Scientist: The surface this nanobody covers is a largely hydrophobic patch, where a helical segment meets neighbouring strands and loops of a lipocalin/cytosolic fatty-acid binding domain-containing protein.

The target sequence is: MAQLVGSWKLVRSESFEEYLKEMGVNTPMRKLATHMHPSCEIKRDGDSFSIKMNVPVITIHEQGFTIGVPFEDLLPNGLKQMTIARLEDENKIRFLEEEESDKPHVVVREVIGDEMIMTCSKGDVKCTRIFKRIEN

The starting nanobody is: EVQLVESGGGLVQAGGSLRLFCAASGFTFSRTFMAWLRQAPGKRREWVALILPDGKGFYAKSVKDRFTISRDNAKNTVSLQMNSLKPEDTAIYFCAKHSNRNIYVIDSWGQGTQVTVSS

Modelled complex:
């Protein structure tokens, strides 16, 4: 059973604007991003996942991928990256760059209890975003 | 076809005001994040302000408290009120739309309208 599947709501963020700045996101977009408190819908079909990030009536980001298969990921700075997703266990997905770089970009989504913890890093700069599962 | 048509640019003295307008068509305007960009001579195009579907605006530090972005979802228009203009605000101003699939991406913009602020 994939515990990541379901609907989630962002309830808090730590150091998100610092991470976005390290990713090269401009000031108005950083302020917009830190203002938003999106929901997240995660669906799974076999080894393929769909993750949609939404604010009321609008999908603000979506990605679809198959575990272990490189996919084209759109970064918050508007650039594209070839990313590989690894399912480390039924509760944890790690997203890595296909090609190693001097400042590694890593995203981890991990379910612990009724929370999904999203940890994002670019080089030494890290942020944490906590989502809570939506009931009903 | 997406169309974004800017107007309201012109020559103004430092300390003056201008209001820019953008008429939009060819997409679901009421659900789209909209922006004003600008490009000064010899510089890269930069974000000036952006506005959510519900009317909340976000601004570059250089224009905060001087510029106000607004929208009219019934008329498919975006406006930029520019007050206390400075010579460094001289640029071509572009109305732009963000992608509805990734808000970090601008996928269309117009031809622009020139704003010139003299000393």
């Amino acid at each position: 059973m994939a515990q990541l599947v379901g609907s989630w709501k962002l309830v808090r963020s730590e150091s998100f604007e610092e991470y976005l700045k390290e990713m090269g996101v401009n000031t108005p977009m950083r302020k917009l991003a830190t203002h938003m408190h999106p929901s997240c819908e995660i669906k799974r079909d076999g080894d393929s996942f769909s993750i949609k990030m939404n604010v009321p009536v609008i999908t603000i980001h979506e990605q679809g991928f198959t575990i272990g298969v490189p996919f084209e990921d759109l970064l918050p700075n508007g650039l594209k990256q070839m990313t590989i997703a690894r399912l480390e266990d039924e509760n944890k997905i790690r997203f890595l760059e296909e090609e190693e770089s001097d400042k590694p970009h890593v995203v981890v989504r991990e379910v612990i209890g009724d929370e999904m913890i999203m940890t994002c890093s670019k080089g030494d700069v890290k942020c944490t975003r906590i989502f809570k599962r939506i009931e009903n | 076809e997406v169309q974004l048509v800017e107007s309201g640019g012109g020559l103004v003295q430092a300390g003056g005001s201008l209001r820019l307008f953008c008429a939009a068509s060819g997409f679901t305007f009421s659900r789209t994040f909209m922006a004003w960009l600008r490009q000064a001579p010899g510089k890269r195009r930069e974000w000036v302000a952006l506005i959510l579907p519900d009317g909340k605006g976000f601004y570059a530090k250089s224009v905060k408290d001087r510029f106000t972005i607004s929208r009219d979802n019934a008329k498919n228009t975006v406006s930029l009120q520019m007050n206390s203009l400075k010579p460094e605000d001289t640029a071509i101003y572009f109305c732009a739309k963000h992608s509805n699939r990734n808000i970090y991406v601008i996928d269309s913009w117009g031809q622009g309208t020139q704003v010139t602020v003299s000393s």

Colleague: The structures and binding effects we discuss are all computed, and however plausible, none is measured. Numbering runs sequentially along each chain, without an antibody scheme.

Scientist: The first trial is Phe33Trp/Asn102Val. Phe33 in CDR1 rests against target Leu32, Met36, Ile58 and Ile60, while Asn102 in CDR3 meets target His61 and Leu74. What happens?

Colleague: Predicted affinity falls, so the starting design remains the reference, our best so far. The variant has no reliable pose. The larger indole may crowd its neighbours, but either edit could be responsible.

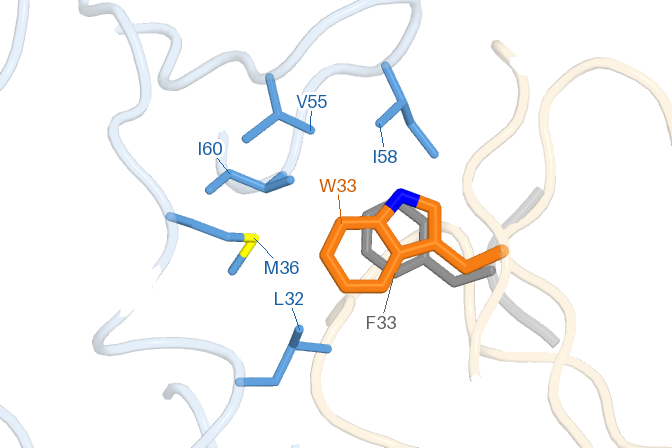
Phe33Trp is shown near target Leu32, Met36, Ile58 and Ile60, with the old side chain gray, the new one orange and target residues blue. The close-ups each come from a single predicted structure, whose polar contacts are dashed; the text counts only contacts that most of the models share.

Scientist: What about Ile103Trp? This CDR3 isoleucine touches target Leu32, Met36 and Ile60, and shares a backbone hydrogen bond with that Ile60.

Colleague: Predicted affinity is lower, and the new contacts are uncertain. Tryptophan may be too bulky to fit while the backbones stay paired.

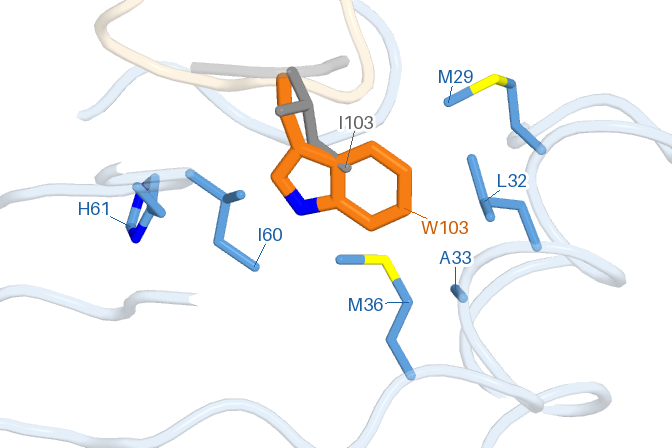
Ile103Trp is shown with target Leu32, Met36 and Ile60.

Scientist: And Tyr59Trp, where the CDR2 tyrosine only grazes target Pro28?

Colleague: That lowers predicted affinity, with no dependable pose. So slight a contact doesn't explain the loss.

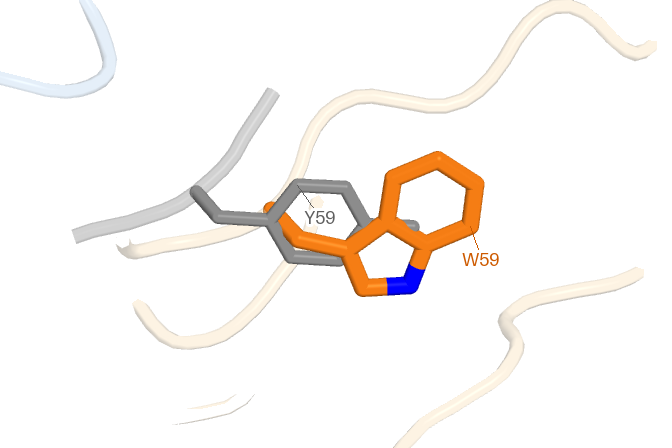
Tyr59Trp is shown with no target residue close enough to draw.

Scientist: Phe33Lys/Tyr104Lys replaces two rings. Phe33 has the hydrophobic partners I described, and Tyr104 in CDR3 lies against target Val25, Met29, Ala33 and Pro76.

Colleague: Predicted affinity falls sharply. The variant can't be placed with confidence, but burying charges among nonpolar side chains is probably costly, since nothing there replaces the water they shed. Each lysine's share is unknown.

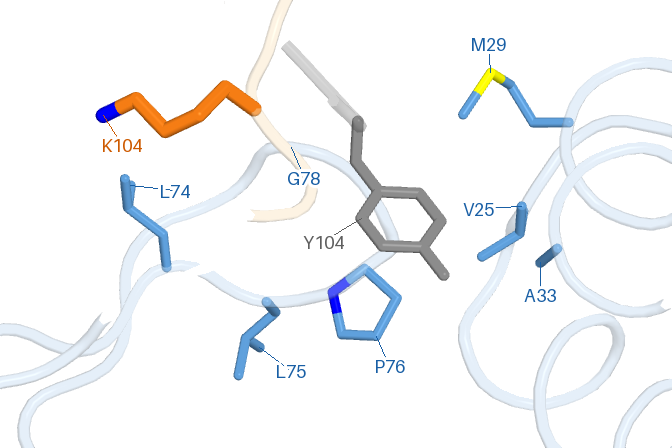
Tyr104Lys, laid onto the earlier design's pose, is shown with target Val25, Met29, Ala33 and Pro76.

Scientist: How does Asn102Leu/Tyr104Leu fare? It replaces the amide beside target His61 and Leu74, and the ring beside target Met29 and Pro76.

Colleague: Predicted affinity is lower, and the geometry is unresolved. Leucine may fill less of the space at binder position 104 than a ring does, though losing Asn102 could also matter.

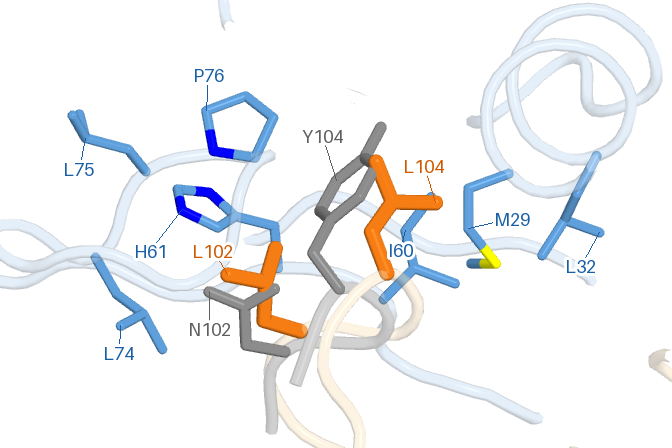
Asn102Leu/Tyr104Leu is shown with target Met29, His61, Leu74 and Pro76.

Scientist: What does Arg31Lys do in CDR1, where the arginine leans on target Val57?

Colleague: Predicted affinity is about the same, so the reference keeps arginine. Lysine still reaches target Val57, and binder Ala60 picks up target Pro28. Either long, positive side chain seems to serve.

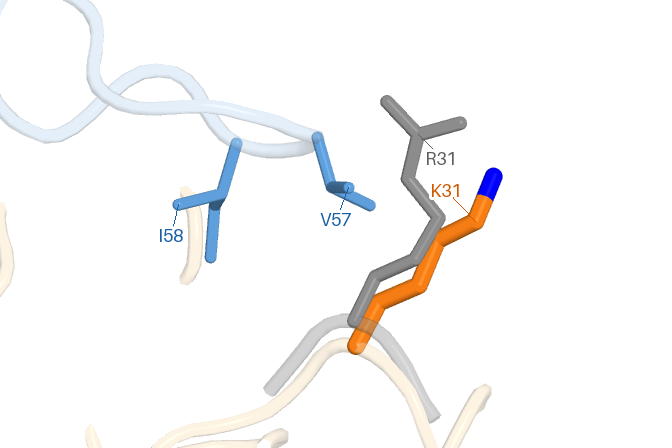
Arg31Lys is shown with target Val57 and Ile58.

Scientist: Consider Arg101Lys/Asn102Val in CDR3. Arg101 just brushes target Ile60, His61 and Glu62, and Asn102 sits against target His61 and Leu74.

Colleague: Predicted affinity falls, leaving no trustworthy pose. Valine branches close to the backbone and might strain the loop, but this pair doesn't isolate it.

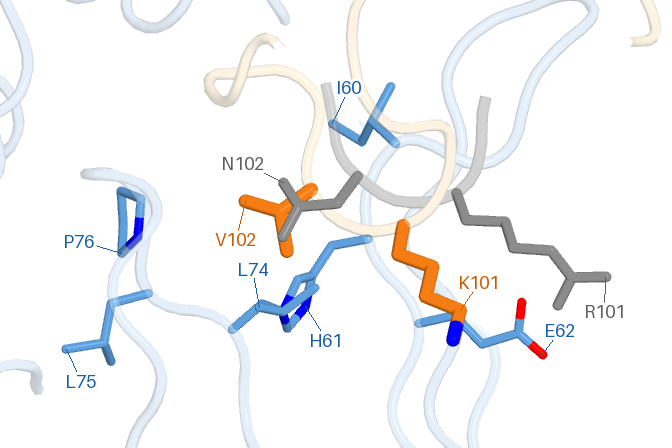
Arg101Lys/Asn102Val is shown with target Ile60, His61, Glu62 and Leu74.

Scientist: And Phe58Thr? That CDR2 ring lies along Lys31, Leu32 and His35 of the target helix.

Colleague: With threonine, predicted affinity is lower. Its contacts can't be assigned, but a small polar side chain probably cannot cover the same stretch of helix.

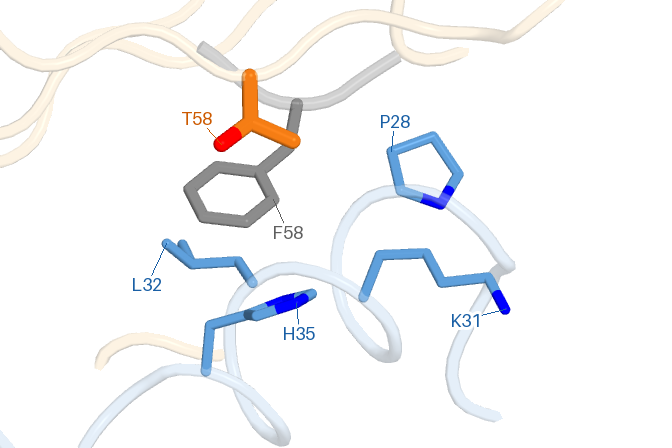
Phe58Thr is shown with target Pro28, Lys31, Leu32 and His35.

Scientist: What about Tyr104Trp/Val105Leu? Tyr104 contacts target Val25, Met29, Ala33 and Pro76, while its CDR3 neighbour Val105 hardly reaches target Gly78.

Colleague: Predicted affinity rises, and this becomes the reference. Trp104 keeps target Met29, Ala33 and Pro76 and trades Val25 for Leu75, while Leu105 settles against target Leu74. Binder Phe58 and Ala60 gain target Pro28, and binder Ile103 loses target Leu32. The larger side chains plausibly cover more hydrophobic surface, though neither can take the credit alone.

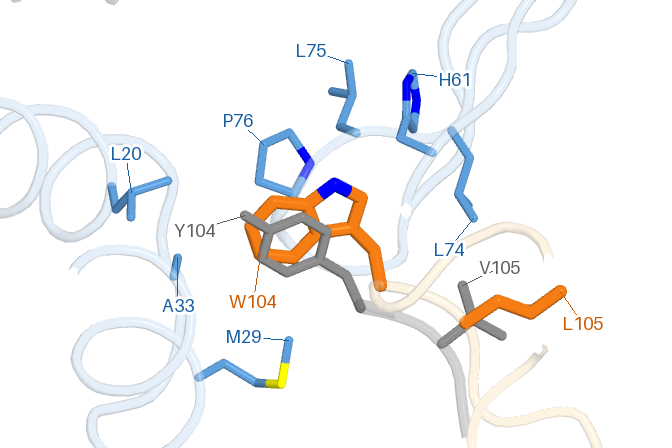
Tyr104Trp/Val105Leu is shown with target Met29, Ala33, Leu74, Leu75 and Pro76.

Scientist: From there, take Ile103Trp/Trp104Leu. Ile103 now touches target Met29, Met36 and Ile60, keeping its backbone bond, and Trp104 has the partners you just named.

Colleague: Predicted affinity is far lower, with no clear pose. Crowding at binder position 103 and a gap at 104 would fit the earlier trials containing these residues.

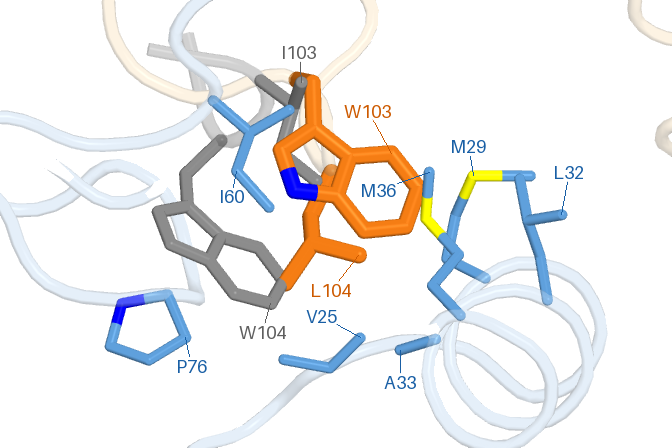
Ile103Trp/Trp104Leu is shown with target Met29, Ala33, Met36, Ile60 and Pro76.

Scientist: In this reference, binder Arg101 forms a salt bridge with target Glu62. What does Arg101Ile do?

Colleague: Predicted affinity hardly moves, and arginine stays. Isoleucine loses the salt bridge, but its backbone forms a hydrogen bond with that of target Glu62. The new bond may compensate, or the charge pair may be worth little.

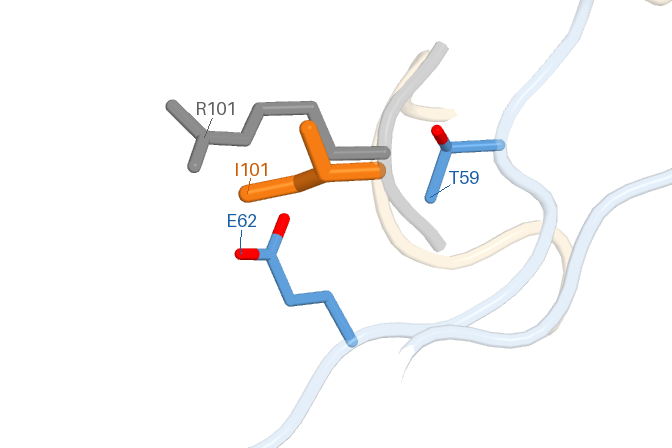
Arg101Ile is shown with target Thr59 and Glu62.

Scientist: How about Leu50Met/Phe58Glu in CDR2? Leu50 meets target Pro28, Met29 and Leu32, and Phe58 covers target Pro28, Lys31, Leu32 and His35.

Colleague: There is a large fall in predicted affinity, and no pose to rely on. Glutamate might pair with target Lys31, but it probably sacrifices the ring's nonpolar packing. Methionine's part can't be separated.

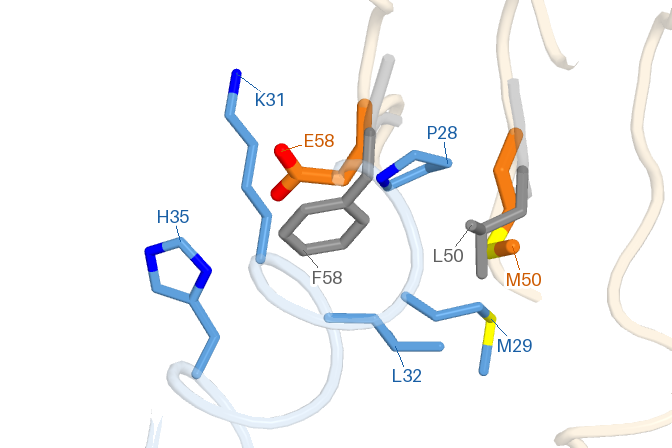
Leu50Met/Phe58Glu is shown with target Pro28, Met29, Lys31, Leu32 and His35.

Scientist: And Phe33Met/Trp104Phe? Phe33 now touches target Leu32, Met36 and Ile58, and Trp104 touches target Met29, Ala33, Leu75 and Pro76.

Colleague: Predicted affinity is higher, so both edits enter the reference. Met33 contacts target Leu32, and Phe104 contacts target Met29, Ile60 and Pro76. Binder Pro53 gains target Val57, while binder His98 and Ile103 lose target Met29. These contacts don't readily explain the gain, though flexible methionine may let the loops settle more comfortably.

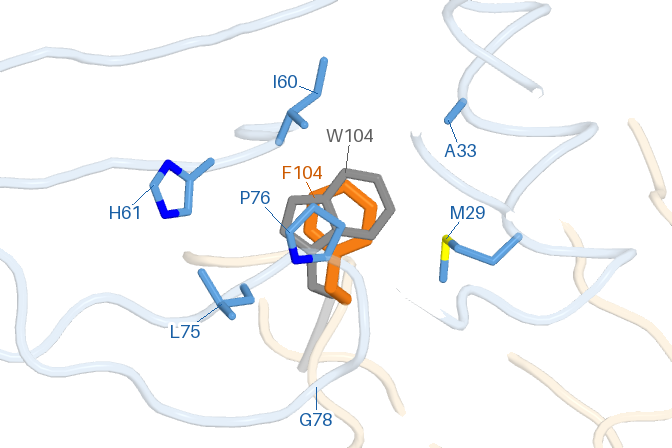
Trp104Phe is shown with target Met29, Ala33, Ile60, Leu75 and Pro76.

Scientist: Phe58Tyr adds a hydroxyl to the ring over target Pro28, Lys31, Leu32 and His35. What follows?

Colleague: Predicted affinity falls, and phenylalanine stays. Tyr58 keeps only target Lys31 and Leu32, and binder Lys56 also loses target His35. Elsewhere, binder Met33 and Ile103 gain target Met29, and Phe104 exchanges target Ile60 for Val25. The hydroxyl may shift how CDR2 sits on the helix.

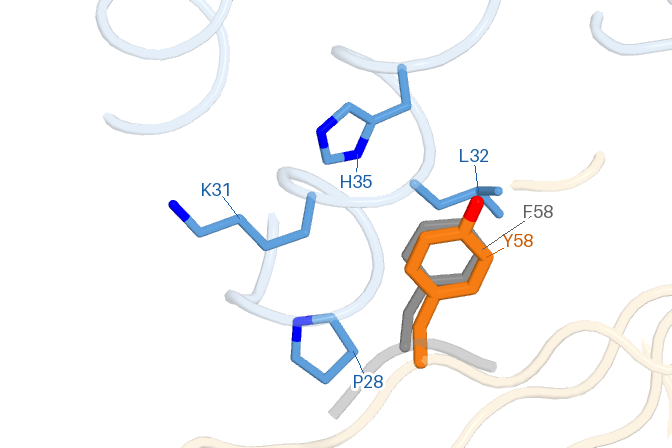
Phe58Tyr is shown with target Pro28, Lys31, Leu32 and His35.

Scientist: What about Phe104Trp, replacing the ring against target Met29, Ile60 and Pro76?

Colleague: Predicted affinity rises, giving a new reference. Trp104 contacts target Met29, Ala33, Leu75 and Pro76, and binder Met33 gains target Met29. The indole probably spans the space between helix and strand better. This design also differs from the Tyr104Trp/Val105Leu reference only by Phe33Met, so methionine is itself a predicted improvement.

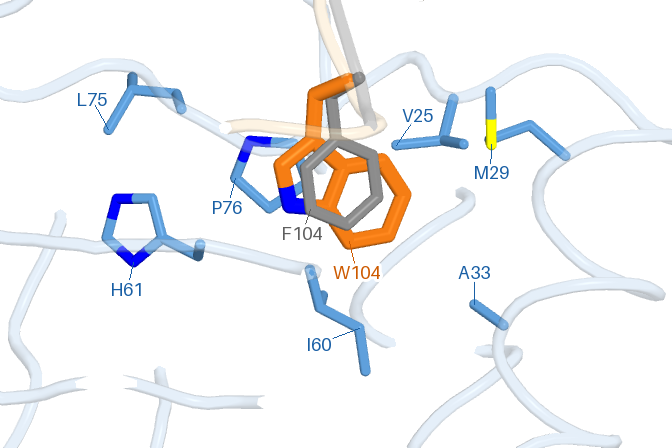
Phe104Trp is shown with target Met29, Ala33, Ile60, Leu75 and Pro76.

Scientist: And Arg101Lys alone, with the arginine still bridging to target Glu62?

Colleague: Predicted affinity is essentially unchanged, so the reference stands. Lysine only skims target Thr59, Ile60, His61 and Glu62. Together with the isoleucine result, this suggests the salt bridge adds little.

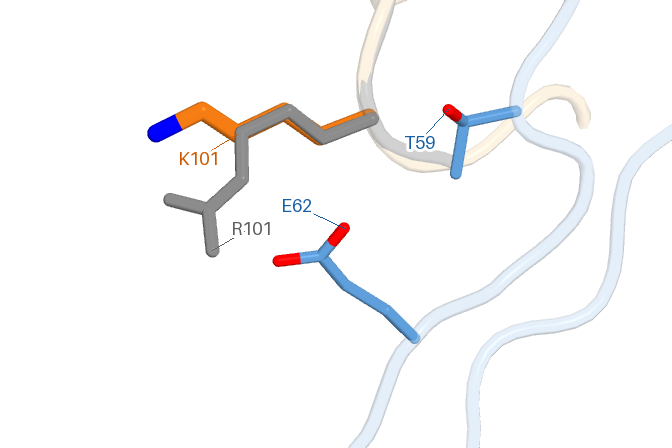
Arg101Lys is shown with target Thr59 and Glu62.

Scientist: Which design is best overall?

Colleague: The one carrying Phe33Met/Tyr104Trp/Val105Leu. Its predicted affinity is far higher than the starting design's, and its interface is modelled with moderate confidence.

Its sequence is: EVQLVESGGGLVQAGGSLRLFCAASGFTFSRTMMAWLRQAPGKRREWVALILPDGKGFYAKSVKDRFTISRDNAKNTVSLQMNSLKPEDTAIYFCAKHSNRNIWLIDSWGQGTQVTVSS

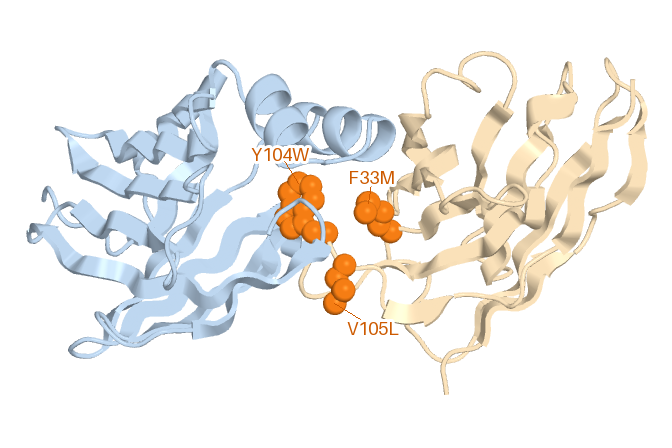
The whole final complex is shown with the target pale blue, the binder pale orange and the side chains that differ from the start as orange spheres.

Scientist: So what does this target want from a binder?

Colleague: The predictions favor hydrophobic side chains sized to each site. In CDR3, that means tryptophan at 104, reaching from target Met29 and Ala33 to Leu75 and Pro76, and isoleucine at 103, its backbone paired with target Ile60. Leu105 and Asn102 both meet target Leu74, though neither position is tested alone. Against the target helix, the predictions favor flexible methionine at binder position 33 and phenylalanine at 58. Binder position 31 tolerates lysine, and 101 tolerates lysine or isoleucine.

They disfavor tryptophan at binder positions 59 and 103, and threonine or tyrosine at 58. On the evidence of paired edits, they also argue against tryptophan at 33, leucine at 104, and especially charges at 33, 58 or 104, where the binder faces the target's nonpolar surface.